Target, a minimal CRISPR polymerase domain-containing protein from Streptosporangiaceae (possibly a single domain of it): MAQLSHSAQVIYAYFDGDDVGPQLELRLLDNEIEEARTYSLSVSKALNRVREMLEAAGVSDVIACGGDDLIVSWPRGSISLKTINEIAADFHRLSGRTMSVGIGRSPREAAENLHRAKLMGKNQVVLPVEAAE

Starting design, a 75-residue minibinder: MSEEAKKKLERFKQLVKDVENSEGEEKKKYLKEIKKLYYEVMKKAAEGGKDERELLKELNVVIASNEVIEHHFFN

The two are predicted to dock like this:
């Protein structure tokens, strides 16, 4: 409980749907307008579900919400990694897309870790870690 | 996943047990080893290591199932 009590009392997370835009684009390139419409609605519904689960789990602040991403913060200890994994699974179930998540002790660290998740193959949560000695 | 990666996963799981079964300076030693192993895997996964990318996901599963370890990582 008393770890880094002066600097690590708030956890930041950056949730981002994987390839959401490109998958809409593919449907449009194939002239599949109804499929594109259905897909777009499914992504919107999925992101709403993510926000609902985060709010129910104890999110203290929704910092930003885009069409396929969400930046939030919570008091340390409020939201478990298990819950984060369940949220990503629900997004996948509803939209068909996986989700990448960056976790950090600052907004910058969360954004950097999301970038790492994307570079490492997407569909994963990247945790804040200290450099090894 | 390769046999080398599987050995690292088993070592990680054993370190988690060692943390749970130790106290004081011994526990701090095991926690440092856990973070070191995790960081090494993460670095290699970022460099394009396919086995390490799979391994990292498995390490996260272990962390998600252990509140004590999760606390020492971030939460």
């Amino acid at each position: 409980m008393a770890q880094l009590s002066h600097s690590a009392q708030v956890i930041y997370a950056y949730f981002d749907g994987d390839d959401v835009g490109p998958q809409l684009e593919l449907r449009l390139l194939d002239n599949e307008i109804e499929e594109a419409r259905t897909y777009s609605l499914s992504v919107s519904k999925a992101l709403n579900r993510v926000r609902e689960m985060l709010e129910a789990a104890g999110v203290s602040d929704v910092i930003a919400c885009g069409g396929d991403d969400l930046i939030v913060s919570w008091p340390r200890g409020s939201i478990s990694l298990k819950t984060i994994n369940e949220i990503a699974a629900d997004f996948h179930r509803l939209s068909g897309r996986t989700m990448s998540v960056g976790i950090g002790r600052s907004p910058r660290e969360a954004a950097e870790n999301l970038h790492r998740a994307k570079l490492m193959g997407k569909n994963q949560v990247v945790l804040p870690v200290e450099a090894a000695e | 996943m390769s046999e080398e990666a599987k050995k690292k996963l088993e070592r990680f799981k054993q370190l988690v047990k060692d943390v749970e079964n130790s106290e004081g300076e011994e526990k701090k030693k095991y926690l440092k080893e856990i973070k070191k192993l995790y960081y090494e895997v993460m670095k290699k996964a970022a460099e394009g290591g396919k086995d390490e990318r799979e391994l990292l996901k498995e390490l996260n599963v272990v962390i998600a199932s252990n509140e004590v370890i999760e606390h020492h990582f971030f939460n």

The site spans the target's Trp74 to Asn85 and its C-terminal stretch from Arg116 onward. The binder's helix 2 lies against the target's tail around Val129, helix 3 runs past Met120, Gln124, Val125 and Leu81, and helix 4 and the end loop meet Trp74 to Leu81. Each effect comes from comparing predicted interfaces, so structures and outcomes alike are computed, not measured.

Trial 1 mutates the binder's tyrosine 39 to lysine and isoleucine 63 to lysine. With these mutations, the binder may well bind the target far less avidly. Tyr39 in helix 2 lies along the target's Val129 to Ala132, and Ile63 in helix 3 rests on its Leu81. The variant has no reliable placement, perhaps because charged lysines suit these largely nonpolar contacts poorly.

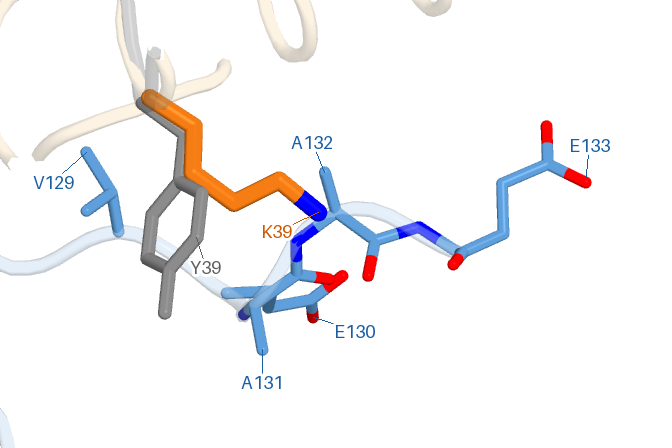
Tyrosine 39 to lysine, overlaid on the earlier pose near the target's Val129 to Glu133, with the old side chain gray, the new one orange and target residues blue. In every panel, a dashed line is a polar contact in that particular model; a bond that most other predictions lack is treated as absent in the text.

Trial 2 changes lysine 57 to proline, histidine 72 to glutamate and phenylalanine 73 to serine. Predicted binding worsens sharply, and no dependable complex emerges. Proline could distort helix 3 where Lys57 meets the target's Gln124, and serine removes the ring that touches its Val129. His72 has no lasting target contact to lose.

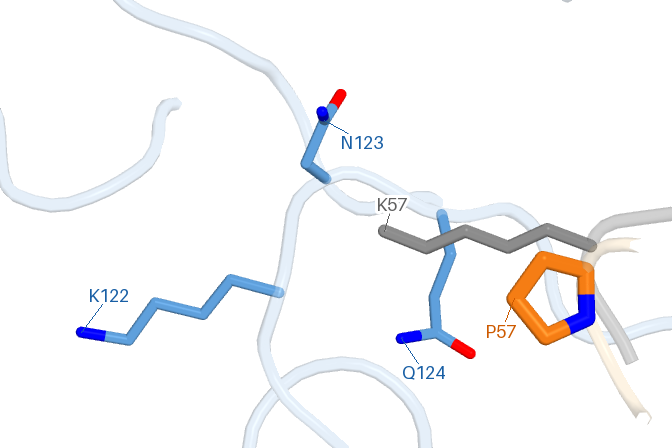
Lysine 57 to proline, beside the target's Lys122, Asn123 and Gln124.

Trial 3 changes isoleucine 63 to threonine, glutamate 70 to asparagine and phenylalanine 74 to tyrosine. Relative to the best design so far, still the start, this greatly weakens the computed association. Ile63 and Glu70 both touch the target's Leu81, and Glu70 hydrogen-bonds to its backbone. Phe74, in the end loop, sits against the target's Ile103, Leu127 and Pro128. The variant's position is uncertain, so any of these mutations could be responsible.

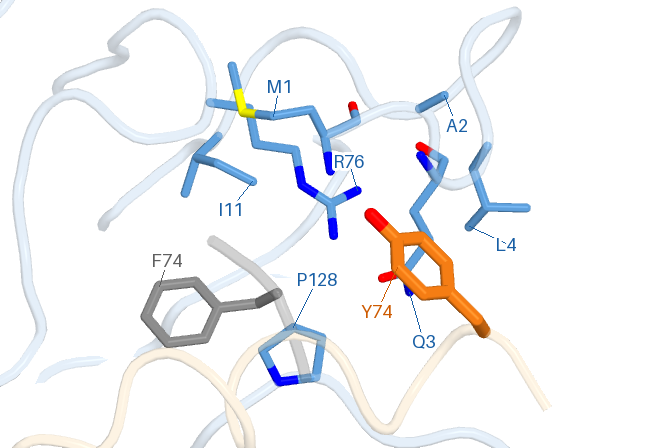
Phenylalanine 74 to tyrosine, overlaid on the earlier pose near the target's Ile11, Arg76 and Pro128.

Trial 4 changes leucine 59 to methionine and histidine 72 to leucine. With this pair, the binder may well bind far more avidly, and both mutations carry forward. Neither position, in helices 3 and 4, holds a steady target contact before or after. Elsewhere, the binder's Lys35 gains a salt bridge to the target's Glu130 and Met42 reaches its Val126, while Phe73 loosens from Val129 and Asn75 loses its hydrogen bond to the target's Trp74. The effect seems indirect, and the contacts do not explain its size.

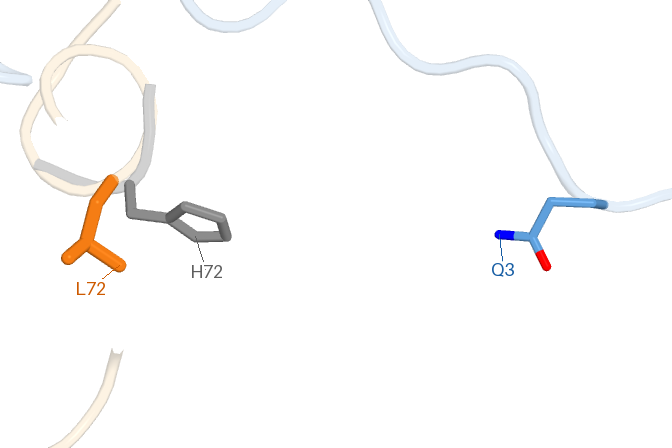
Histidine 72 to leucine, shown with the target's Gln3.

Trial 5 changes methionine 42 to glutamate and phenylalanine 73 to leucine. Binding is predicted to worsen greatly, with no credible docking. Met42 in helix 2 rests on the target's Val126 and Val129, whereas Phe73 now only grazes its Pro128 and Val129. Putting a carboxylate against valines is the likelier cost, since it must shed water without a charged partner there.

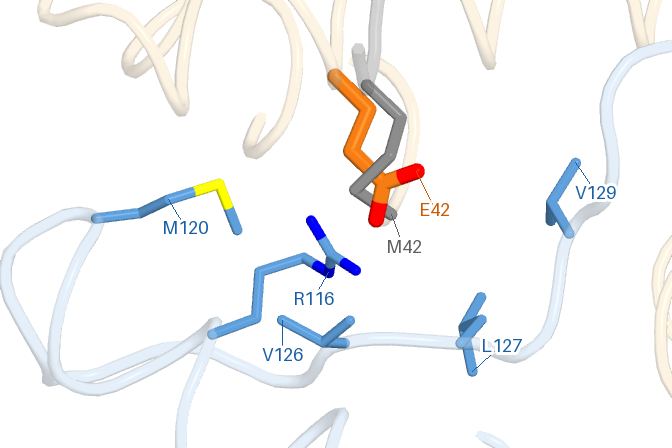
Methionine 42 to glutamate, near the target's Met120, Val126 and Val129.

Trial 6 changes phenylalanine 73 to leucine and phenylalanine 74 to tyrosine. Relative to the best design so far, this greatly strengthens the predicted association, and both are kept. Leu73 settles against the target's Val129. Tyr74 keeps the packing on Ile103, Leu127 and Pro128 and the backbone hydrogen bond to Arg76, though it no longer packs on Ile11 or Leu81. The binder's Asn75 regains the target's Trp74, Lys35 trades Glu130 for Ala132, and Tyr39 leaves Val129 and Glu130.

The credit cannot be divided. Each mutation also appears in an earlier loss, which casts suspicion on its companions in trials 3 and 5.

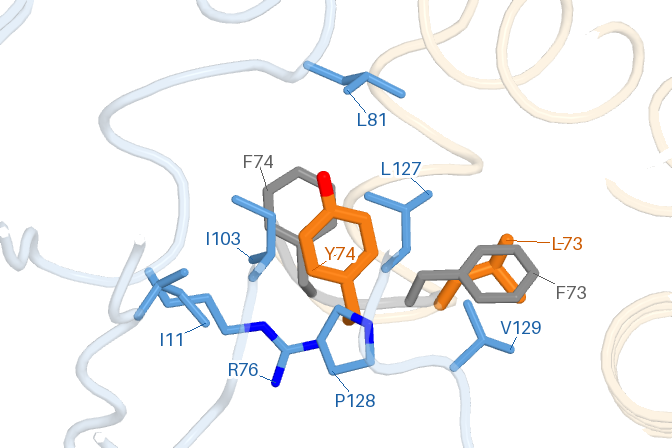
Phenylalanine 74 to tyrosine and phenylalanine 73 to leucine, with the target's Arg76, Ile103, Leu127, Pro128 and Val129.

Trial 7 changes lysine 32 to leucine and tyrosine 38 to isoleucine, both in helix 2. With them, the binder may well bind much less avidly, and its placement becomes unreliable. Lys32 merely brushes the target's Ala132, but Tyr38 lies against its Val129. A shorter, branched isoleucine may not replace that broad ring.

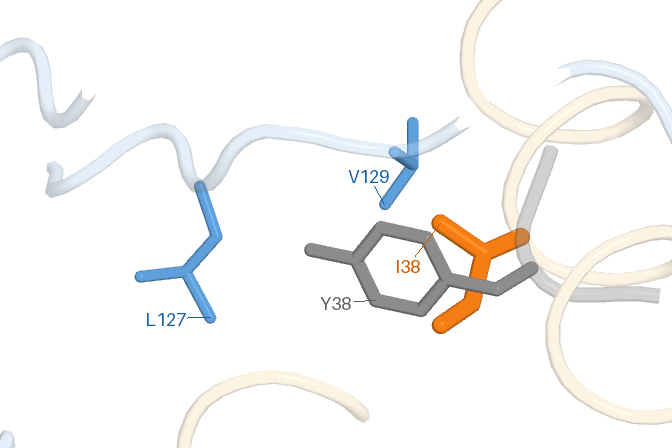
Tyrosine 38 to isoleucine, near the target's Leu127 and Val129.

Trial 8 changes leucine 56 to phenylalanine and glutamate 70 to arginine. Modelled binding worsens markedly, leaving no trustworthy complex. Leu56 in helix 3 fits against the target's Met120, where a ring could be too bulky. Glu70 in helix 4 touches the target's Ser80 and Leu81, and arginine cannot accept a backbone hydrogen bond as a carboxylate does.

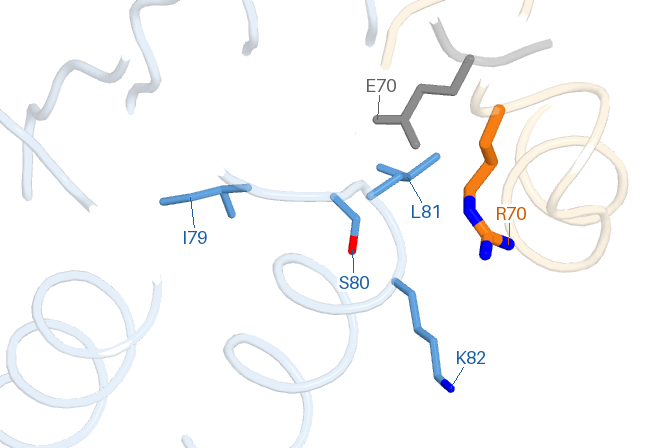
Glutamate 70 to arginine, beside the target's Ile79 to Lys82.

Trial 9 changes methionine 42 to glutamate, alanine 46 to leucine and valine 62 to isoleucine. Against the best design so far, the computed association is far weaker, and the binder has no clear position. Met42 now only skims the target's Val126, Leu127 and Val129, Ala46 skims its Met120, and Val62 makes no regular contact. Glu42 is shared with trial 5, again suggesting that an acid is unwelcome beside this nonpolar patch.

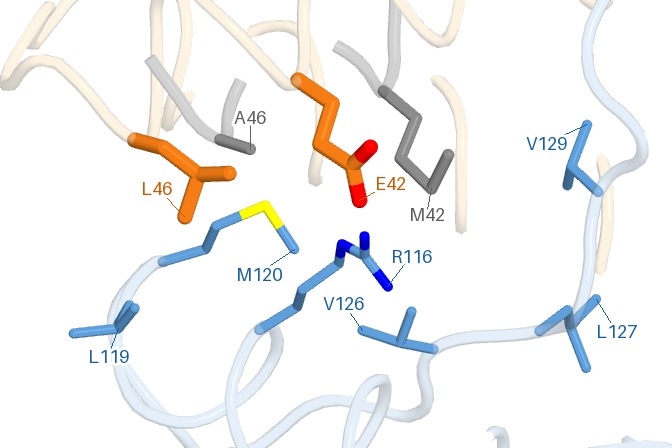
Methionine 42 to glutamate and alanine 46 to leucine, near the target's Arg116, Met120, Val126 and Val129.

Trial 10 changes alanine 45 to glycine and tyrosine 74 to aspartate. With these, the binder may well bind far less avidly. Gly45, like the alanine, hardly reaches the target. Asp74 forms a salt bridge with the target's Arg76 but gives up the backbone bond there and the packing on Ile103, Leu127 and Pro128. The binder's Asn75 loses hydrogen bonds to the target's Trp74 and Gly77, while Tyr38 gains Leu127 and Met42 gains Arg116. The salt bridge probably cannot repay the lost ring, and glycine may also loosen helix 2.

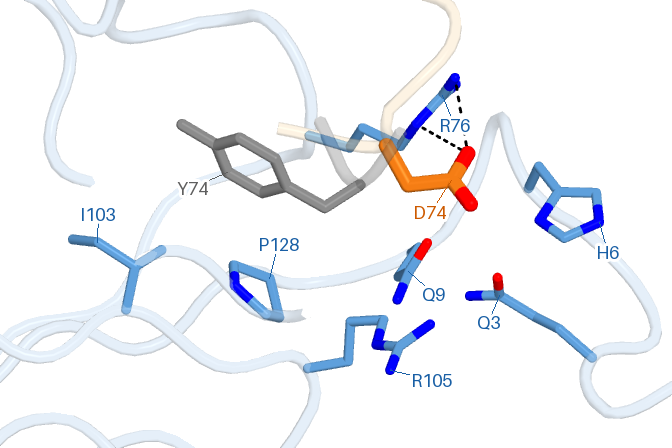
Tyrosine 74 to aspartate, with the target's Arg76, Ile103 and Pro128.

Trial 11 changes glutamate 67 to proline and leucine 73 to lysine, both in helix 4. Predicted binding worsens steeply, and no convincing arrangement appears. Glu67 only grazes the target's Ser80, but proline could disturb the helix. Lys73 brings charge to the contact with the target's Val129, and like the earlier serine it replaces a hydrophobic side chain.

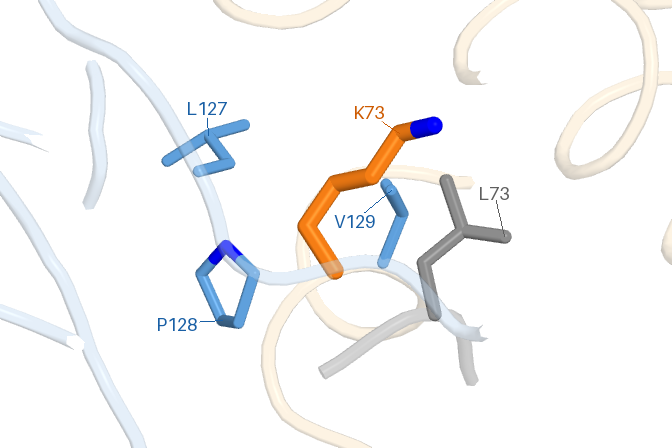
Leucine 73 to lysine, beside the target's Leu127, Pro128 and Val129.

Trial 12 changes tyrosine 39 to phenylalanine and lysine 57 to phenylalanine. Relative to the best design so far, this greatly weakens the modelled association, and the binder docks differently. Position 39 moves from the target's Ala131 to its Ile33, and position 57 from Gln124 to Ser44, Leu47 and Cys65 to Gly67. The added hydrophobic surface may invite this other placement, whose new contacts do not make a better interface.

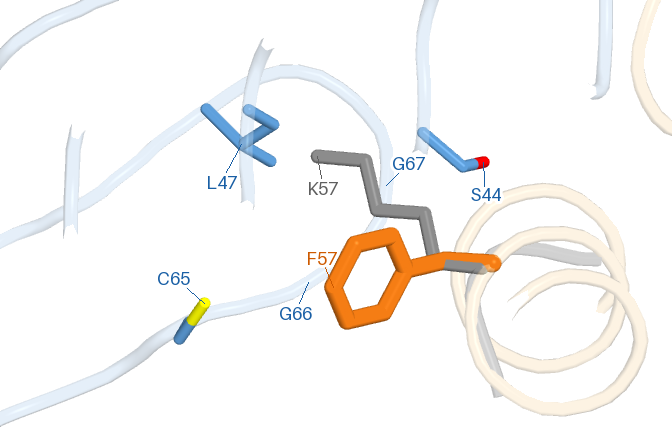
Lysine 57 to phenylalanine, with the old binder overlaid on the new pose near the target's Ser44, Leu47 and Cys65 to Gly67.

Trial 13 changes tyrosine 38 to tryptophan, asparagine 60 to glycine and glutamate 70 to serine. With these, the binder may well bind far less avidly, and its docking is uncertain. Tryptophan enlarges the ring against the target's Val129. Glycine removes the side chain that hydrogen-bonds to the target's Val125 backbone, and serine may be too short to reach the Leu81 backbone.

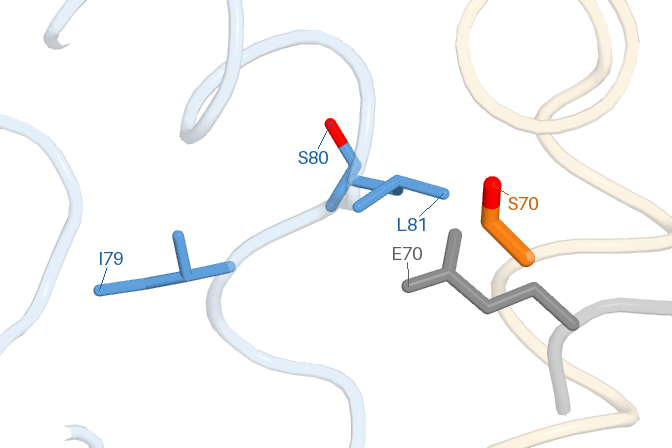
Glutamate 70 to serine, beside the target's Ile79, Ser80 and Leu81.

Trial 14 changes alanine 46 to leucine, lysine 57 to arginine and valine 61 to lysine. Predicted binding improves, and all three carry forward. Where alanine only brushed the target's Met120, Leu46 packs against both Arg116 and Met120. Arg57 retains Gln124 and adds hydrogen bonds to the backbone of the target's Lys122 and Asn123, a natural role for a guanidinium group. Position 61 stays without a steady contact. The binder's Met42 also gains Met120, and Arg53 bonds to the target's Leu119 backbone. Leu46 and Arg57 are plausible contributors, though neither is tested alone, and Leu46's presence here suggests it was not the problem in trial 9.

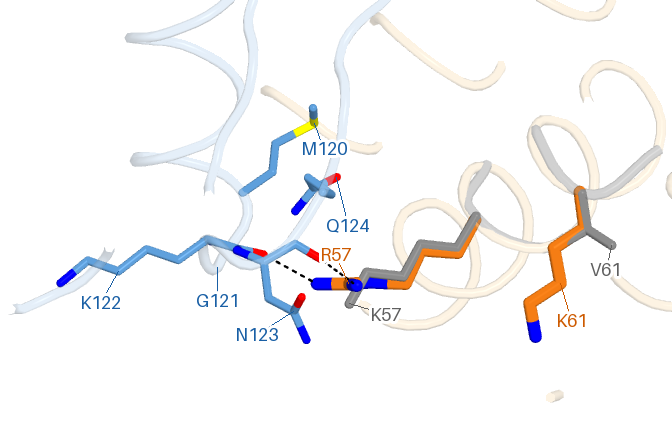
Lysine 57 to arginine and valine 61 to lysine, with the target's Met120 to Gln124.

Trial 15 changes lysine 36 to arginine, tyrosine 38 to methionine and alanine 45 to tryptophan, all in helix 2. Against the best design so far, the predicted association is much weaker, with no reliable placement. Lys36 scarcely meets the target's Ala132. Methionine removes the ring from its Val129, and tryptophan may crowd its Met120, which Ala45 just touches.

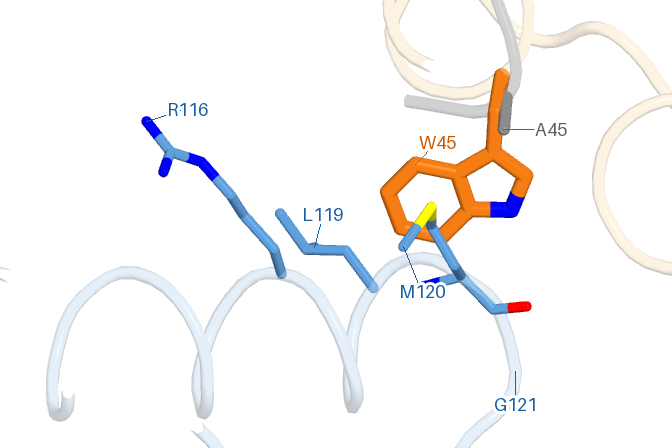
Alanine 45 to tryptophan, overlaid on the earlier pose near the target's Arg116, Leu119 and Met120.

Trial 16 changes tyrosine 39 to histidine and alanine 64 to isoleucine. With this pair, the binder may well bind far less avidly. His39 keeps the contact with the target's Ala131, and Ile64 extends from its Leu81 to Lys82. However, the binder's Ile63 loses Leu81, and Asn75 exchanges its hydrogen bond to the target's Trp74 for a backbone bond to Arg76. Extra bulk at 64 may push its neighbour off the target, although His39 cannot be cleared.

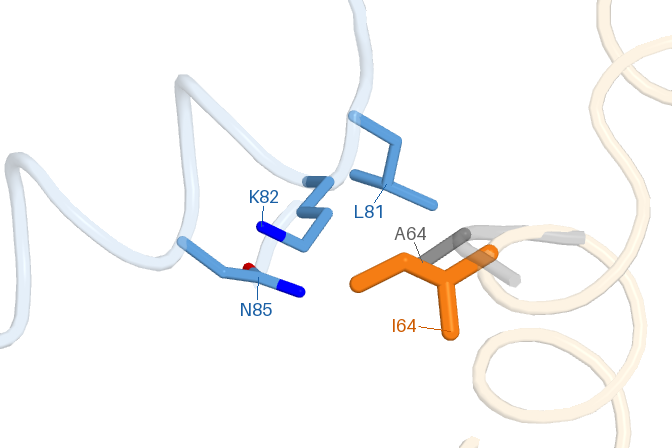
Alanine 64 to isoleucine, beside the target's Leu81, Lys82 and Asn85.

Trial 17 changes arginine 53 to lysine and isoleucine 63 to methionine, both in helix 3. Computed binding worsens greatly, and the complex is poorly defined. Arg53 bonds to the target's Leu119 backbone and lies on Met120, while Ile63 touches its Leu81 and Leu127. These conservative swaps may still lose the guanidinium's reach or the branched side chain's fit.

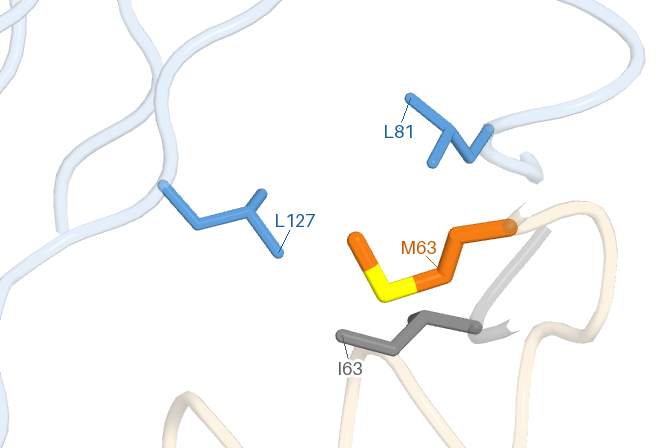
Isoleucine 63 to methionine, with the target's Leu81 and Leu127.

The best design overall comes from trial 14 and carries Leu46, Arg57, Met59, Lys61, Leu72, Leu73 and Tyr74. Its interface is confidently modelled, and it is predicted to bind far better than the start.

Final design: MSEEAKKKLERFKQLVKDVENSEGEEKKKYLKEIKKLYYEVMKKALEGGKDERELLREMNKVIASNEVIEHLLYN

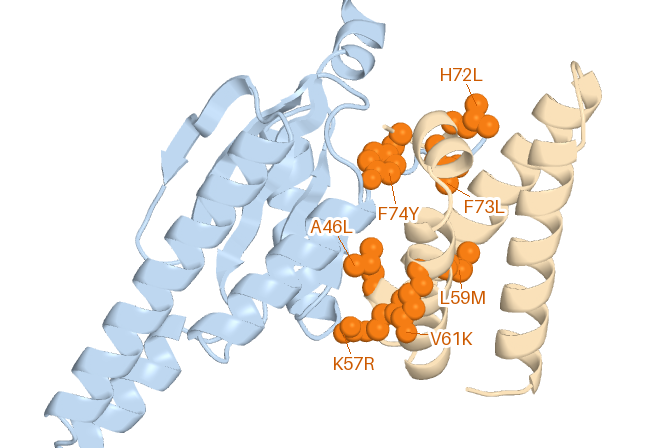
The final complex, with the target pale blue, the binder pale orange and side chains that differ from the start as orange spheres.

The predictions favor nonpolar packing held in place by hydrogen bonds to the target's backbone. The binder's Met42, Leu46 and Leu56 surround the target's Met120, Tyr38 and Leu73 meet its Val129, and Tyr39 rests on its Ala131. Ile63 and a small Ala64 suit the target's Leu81, and an aromatic ring at 74 covers its Ile103, Leu127 and Pro128. The backbone bonds come from the binder's Arg53 to Leu119, Arg57 to Lys122 and Asn123, Asn60 to Val125, Glu70 to Leu81, His71 and Tyr74 to Arg76, and Asn75 to Gly77 and Ile79. Positions without steady contacts, such as 59 and 72, can matter too.

The predictions disfavor charge at binder positions 42, 63, 73 and 74, bulk at 45 and 64, proline or glycine in the contacting helices, and replacing Tyr38, Tyr39 or Glu70. Every trial combines mutations, so each of these preferences remains an inference.